Q: The target is an RNA helicase from Pseudomonadota: MNELDTVVDWMLIRLNQDTCLYQDDVIDYLIKANLEHLTAENAEGNQVLRDKVLAVFKQKTLDDVVWVQRGLYWRFRVLEDEPSRMARW

The starting nanobody, numbered sequentially along its chain, is: EVQLVESGGGLVQPGGSLTLSCAASGSTVTFILMAWYRQAPGKKRELVAGILLSGYPFYMDSVKGRFTISRDNAKNSVYLQMNSLRAEDTAVYYCAATASSRRPKKYWGQGTLVTVSS

Co-folded model of the target and the binder:
């Protein structure tokens, strides 16, 4: 199992455990696991996940998980969500 | 009310195999996530494997390559194929299902005992 699959499996285990998954918690995990090369700096200078991690996460979760922009976390999709992987709340 | 019923537990020798099954009933049609947890005596309940509505499975490290989770969405059922069983796999195994909502509720089965002993 490659490192991207390992990281995404960790993300899903954590999401299942907490019903939400904060990007900052994923970043902390990556740093502690010596996987900081899977992070990057965005235009605001904040540490975020690299696109390749996000792409694998999207590929594996499809429409079951949404990104909540205002809280900077992922949660499971609900019936009320727009047909998008993006949600405001 | 949603009810989860596990079956398939039992006594098996190390290296053996078992298949656990769990069926959900009630007014709920499907769940965003179904999972298996286990609890050994004196230990906290821990996730073993989960599977999303879309069919993507995920596993704890110690069972990867040995256990396979699957689900049948038409039957609201989830299965755990356990191969190459070890003594440390001995536990009560619980089925869990997570309903889609803004405050997701996790439903639990009553548990089925798996004993791995020679």
């Amino acid at each position: 199992m490659n490192e991207l699959d390992t990281v995404v499996d960790w993300m899903l285990i954590r999401l299942n455990q907490d019903t939400c998954l904060y990007q900052d918690d994923v970043i902390d995990y990556l740093i502690k696991a010596n996987l900081e090369h899977l992070t990057a700096e965005n235009a605001e200078g904040n540490q975020v996940l690299r696109d390749k991690v996000l792409a694998v996460f999207k590929q594996k979760t499809l429409d079951d998980v949404v990104w909540v922009q205002r809280g900077l976390y992922w949660r499971f999709r609900v019936l009320e969500d727009e047909p998008s992987r993006m949600a405001r709340w | 009310e949603v009810q989860l019923v596990e079956s398939g537990g039992g006594l098996v020798q190390p290296g053996g195999s078992l298949t656990l099954s769990c069926a959900a009933s009630g007014s709920t049609v499907t769940f965003i996530l179904m999972a298996w947890y286990r609890q050994a005596p004196g230990k906290k309940r821990e996730l073993v494997a989960g599977i999303l509505l879309s069919g993507y499975p995920f596993y704890m490290d110690s069972v990867k390559g040995r256990f396979t989770i699957s689900r049948d969405n038409a039957k609201n059922s989830v299965y755990l194929q356990m191969n190459s069983l070890r003594a440390e796999d001995t536990a009560v195994y619980y089925c869990a299902a997570t309903a889609s909502s803004r405050r997701p509720k996790k439903y639990w089965g009553q548990g089925t005992l798996v004993t791995v002993s020679s």

A: The structures are computed rather than measured, so every effect on binding is a prediction.

Q: What does S100E, in the binder's CDR3, do?

A: It is expected to hurt. Serine only grazes target R77 and V78, whereas glutamate lies against V78 and L79. Placing a charge beside these hydrophobic side chains may cost more than the added contact returns. The starting design remains the incumbent, the best so far.

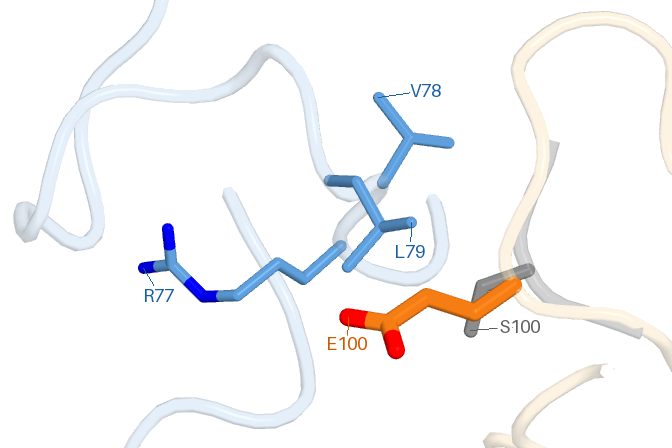
S100E is shown with the old side chain in gray, the new one in orange, and target R77, V78 and L79 in blue. The close-ups each come from a single predicted structure, whose polar contacts are dashed; the text follows the consensus of the predictions, so the two can differ.

Q: And R102N, in the same loop?

A: Predicted affinity falls, so R102 stays. Arginine sits near the like charge of target R75, but it also rests on V78 and hydrogen-bonds to the W89 backbone. The shorter asparagine merely brushes target V78, L79 and E80. Elsewhere, binder K106 gains a hydrogen bond to the target N16 backbone, while binder S54 loses one to target D64. The losses apparently outweigh the gains.

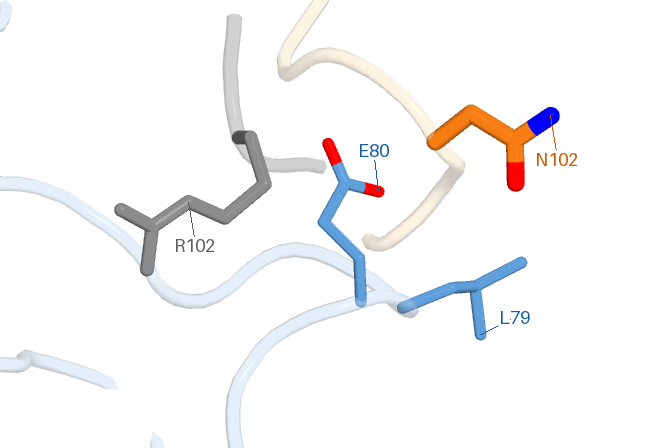
R102N appears near target L79 and E80, with the old binder laid onto the new pose.

Q: How does I32A, in CDR1, fare?

A: This candidate is expected to be a stronger binder and becomes the incumbent. Isoleucine touches target D64 and F76, while alanine keeps only F76, and binder K106 gains a hydrogen bond to the target N16 backbone. Removing hydrophobic bulk beside the aspartate may let the binder settle more comfortably.

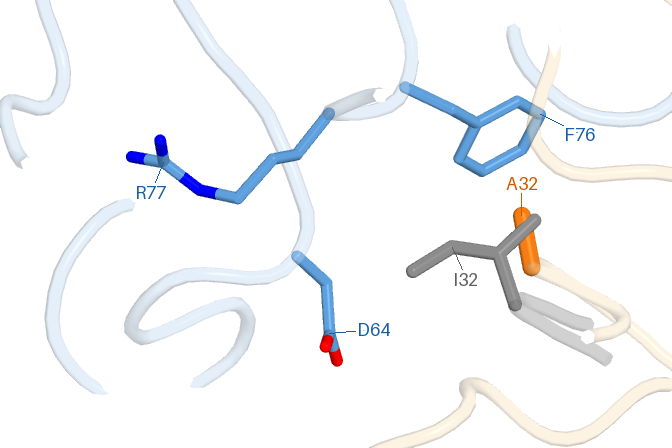
I32A is shown with target D64, F76 and R77.

Q: What about Y56W+S100E, in CDR2 and CDR3?

A: Predicted affinity falls sharply, and the pair is dropped. The candidate cannot be placed reliably on the target, so its contacts are unknown. Binder Y56 hydrogen-bonds to target D9 and K60 and leans on L12 and K60. Tryptophan is larger and lacks the hydroxyl, but S100E was already unfavorable alone, so either could contribute.

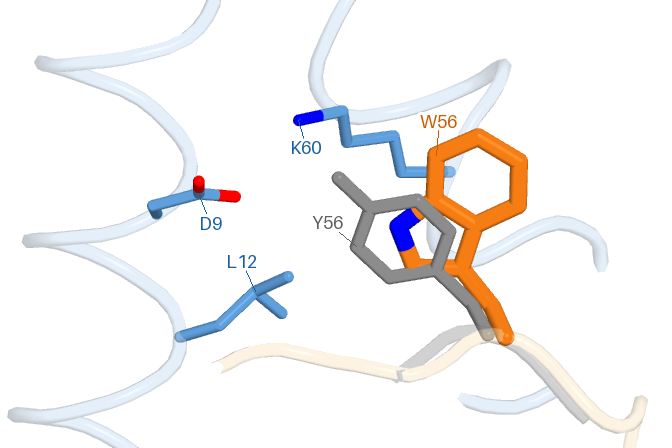
Y56W is shown with target D9, L12 and K60.

Q: Next is Y59W+T98Y, in those same loops.

A: That is expected to hurt badly, and neither is kept. In the incumbent, Y59 skims target I13 and T98 rests against target F76. Both replacements are bulkier and might crowd the interface, but there is no dependable bound model to show whether either does.

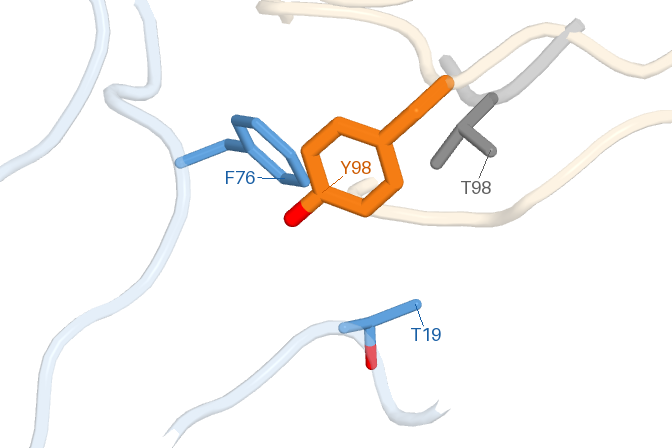
T98Y appears with target T19 and F76.

Q: What happens with L33N, in CDR1?

A: A weaker binder is expected, so leucine stays. It contacts target N16 and F76, and asparagine keeps F76 while hydrogen-bonding to N16. Binder L47 and L52 gain contact with N16 and F76 respectively, while binder R102 loses its packing against target R75. These contacts do not clearly explain the decline.

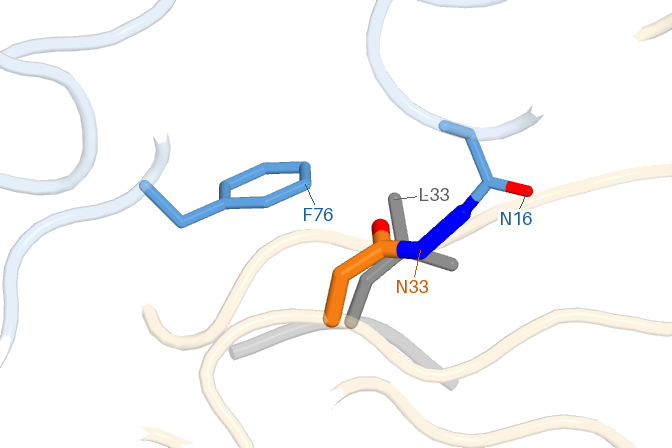
L33N is shown with target N16 and F76.

Q: And L33Y+K106Y, spanning CDR1 and CDR3?

A: Predicted affinity drops steeply, and the incumbent stands. The pair replaces a leucine lying against target N16 and F76 and a lysine bonded to the N16 backbone. Two aromatic rings may be too much around N16, though the new binding arrangement is too uncertain to tell.

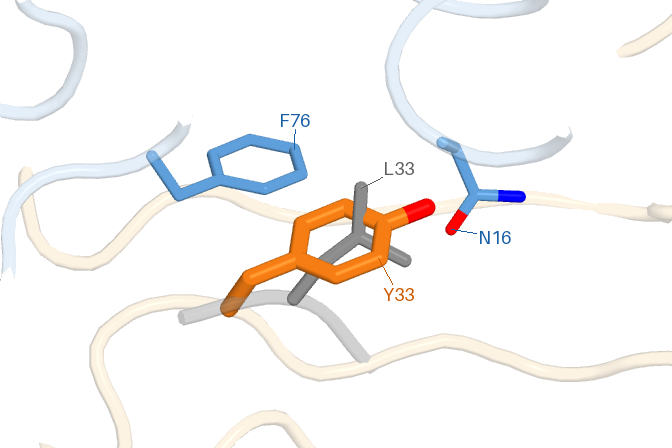
L33Y is shown with target N16 and F76.

Q: What does F58Y do in CDR2?

A: It is expected to hurt greatly and is set aside. Phenylalanine lies across target L12, I13 and N16 on a helix. Tyrosine adds only a hydroxyl, yet no trustworthy placement emerges. That polar group may be hard to accommodate in this incumbent's interface.

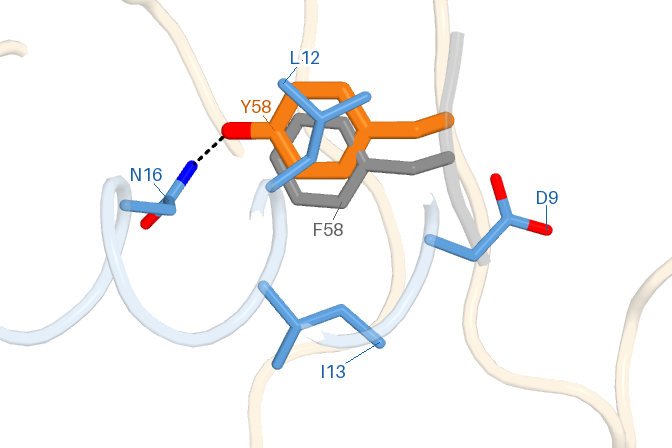
F58Y appears with target D9, L12, I13 and N16.

Q: How about S101M, in CDR3?

A: Predicted affinity is about the same, so S101 stays. Both side chains only graze target V78, suggesting that this position contributes little. Binder R102 loses its packing against target R75, with no evident net cost.

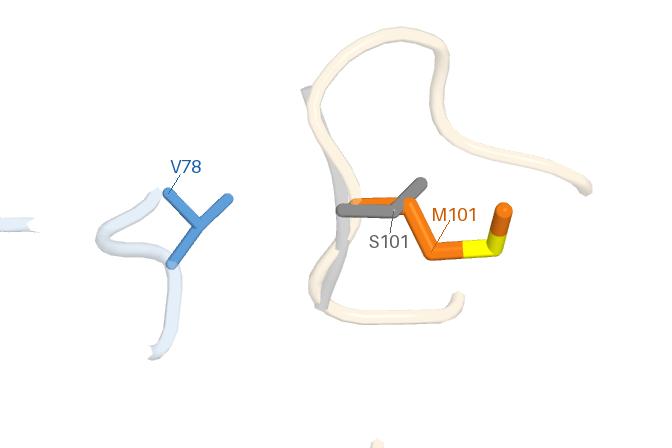
S101M is shown beside target V78.

Q: What comes of S100M+P104L, both in CDR3?

A: The pair is expected to help and joins the incumbent. Where serine made only glancing contact, M100 lies along target R77, V78 and L79, and its backbone hydrogen-bonds to that of L79. Position 104 trades target T19 for V78. Binder R102 loses both its packing and its like-charge encounter with target R75, and K106 loses its bond to the target N16 backbone. Hydrophobic coverage of the target loop plausibly explains the gain, but neither mutation is isolated.

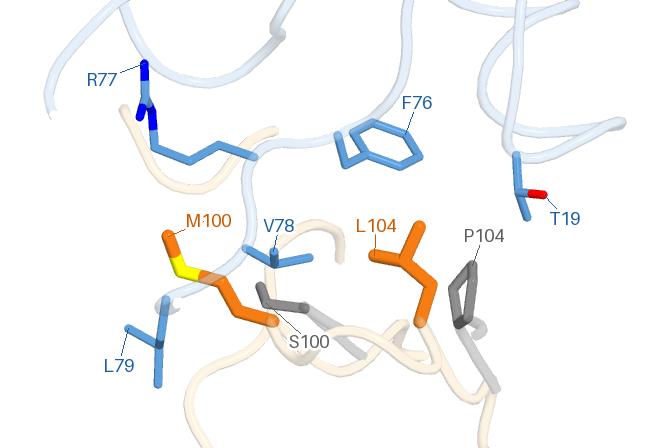
S100M+P104L is shown with target T19, F76, R77, V78 and L79.

Q: And L53T, in CDR2?

A: This is expected to be a much weaker binder, so L53 stays. Both residues scarcely reach target D64, although binder M100 loses its contact with target R77. The contacts do not account for so large an effect.

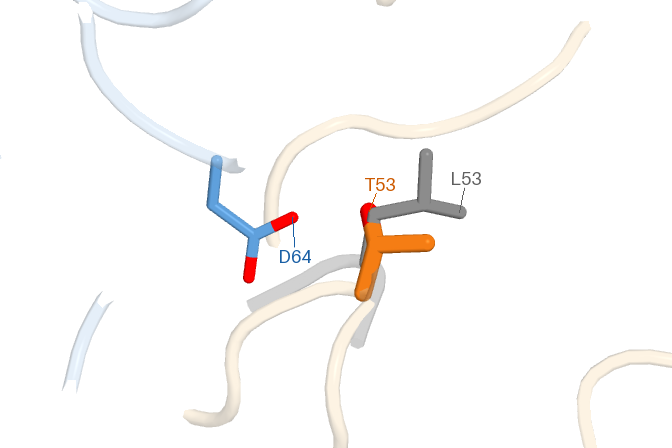
L53T is shown beside target D64.

Q: What about S54P+Y59Q, also in CDR2?

A: Predicted affinity falls a long way, and both are discarded. Binder S54 hydrogen-bonds to target D64 through its backbone and side chain, while Y59 just brushes target I13. Proline has neither a backbone NH nor a hydroxyl, which makes it a plausible cause. The complex cannot be modeled with confidence, however, and Y59Q may contribute.

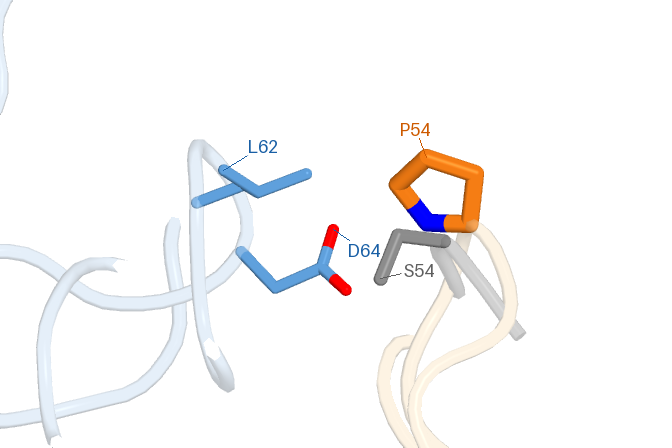
S54P appears with target L62 and D64.

Q: How does L33N fare on the present incumbent?

A: Here predicted affinity rises, and it is kept. As before, asparagine replaces leucine's packing against target N16 with a hydrogen bond and retains F76, while binder L47 gains contact with N16. This time binder L104 also reaches target T19 and R75. The two backgrounds differ only by S100M+P104L, so the mutation's value appears to depend on CDR3.

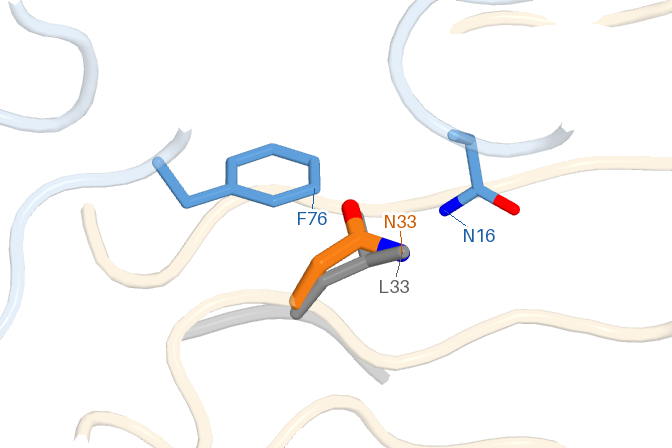
L33N appears with target N16 and F76.

Q: What does A32D do next door?

A: It is expected to hurt severely, so alanine stays. Aspartate keeps the contact with target F76 and adds a hydrogen bond to the R77 backbone, but it brings a negative charge close to target D64. Repulsion probably outweighs the new bond.

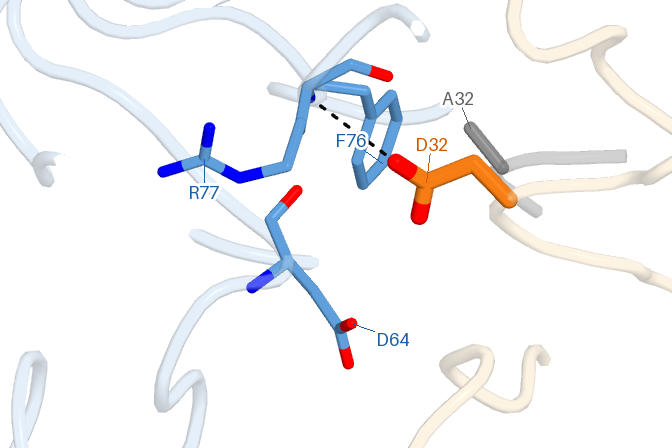
A32D is shown with target D64, F76 and R77.

Q: And S101D+K106R, in CDR3?

A: Predicted affinity holds roughly level, and the incumbent is unchanged. Position 101 still only skims target V78 and E80, and arginine bonds to the target N16 backbone, as lysine does in this incumbent. Binder N33 loses its hydrogen bond to N16, and L104 its contact with target T19, with little net effect.

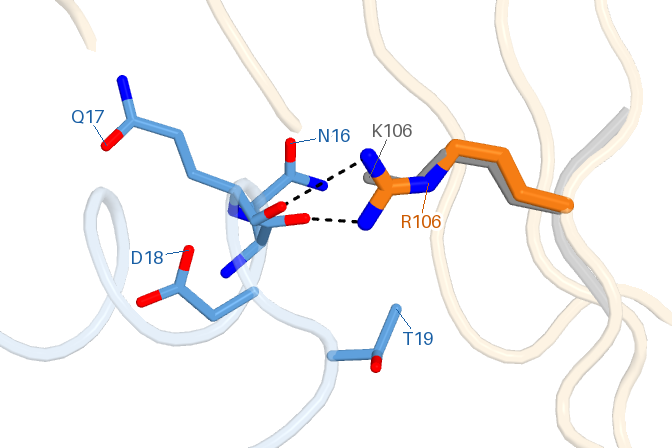
K106R is shown with target N16, Q17, D18 and T19.

Q: What happens with N33A+F58Y, in CDR1 and CDR2?

A: A stronger binder is expected, and both mutations are kept. A33 gives up the hydrogen bond to target N16 but still touches F76. Y58 keeps target L12 and I13 while losing N16, and binder framework residue Y37 gains contact with target Q17. F58Y alone was very unfavorable earlier, so a smaller residue at 33 may make room for it. CDR3 has also changed since then, and neither mutation can be credited separately.

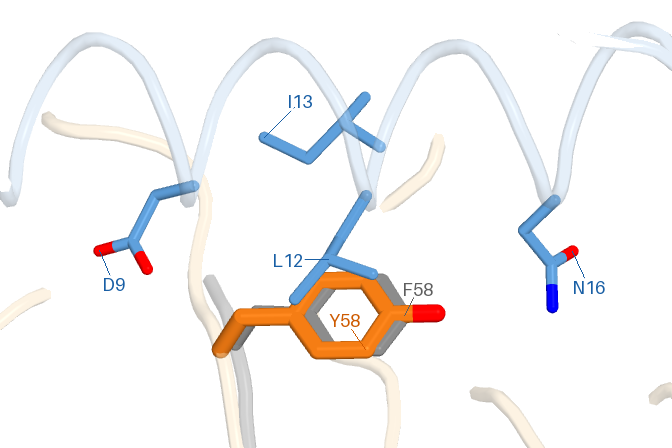
F58Y is shown with target D9, L12, I13 and N16.

Q: Which design comes out best overall?

A: The one carrying I32A+L33A+F58Y+S100M+P104L relative to the start. It is expected to be a far stronger binder, and its interface is modeled with confidence. Its sequence is: EVQLVESGGGLVQPGGSLTLSCAASGSTVTFAAMAWYRQAPGKKRELVAGILLSGYPYYMDSVKGRFTISRDNAKNSVYLQMNSLRAEDTAVYYCAATAMSRRLKKYWGQGTLVTVSS

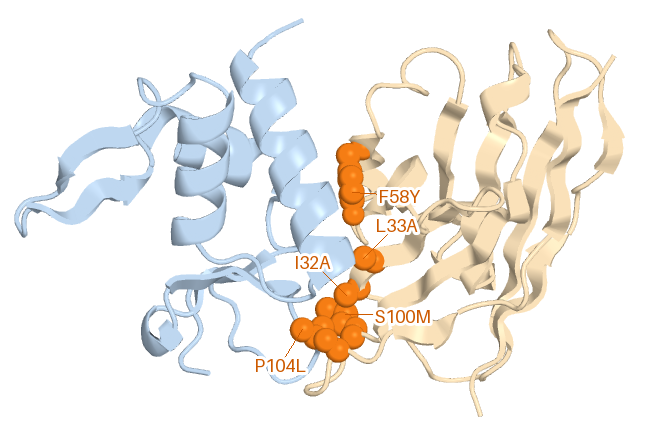
The whole final complex shows the target in pale blue and the binder in pale orange, with side chains that differ from the start as orange spheres.

Q: What does this target want from a binder?

A: The predictions favor small, uncharged side chains at binder positions 32 and 33, against target F76. They also favor a hydrophobic pair in CDR3, with M100 along target R77 to L79 and L104 against target T19, R75 and V78. Aromatic rings at 56 and 58 cover the target helix around L12 and I13, with Y56 bonding to D9, although tyrosine at 58 depends on its surroundings.

Polar contacts complete the modeled interface: binder S54 bonds to target D64, binder Y37 and K106 bond to target N16, and binder K64 forms a salt bridge with target D9. Binder L47 and L52 add packing, though they, like Y37 and K64, are never varied. Position 101 appears tolerant, and arginine can stand in at 106.

The predictions argue against acidic residues at 32 or 100, threonine at 53 and asparagine at 102. Paired mutations also suggest caution with proline at 54 and with bulkier aromatics at 33, 56, 59, 98 or 106. An added hydrogen bond does not ensure higher predicted affinity, and a rejected mutation can merit another look once other parts of the interface change.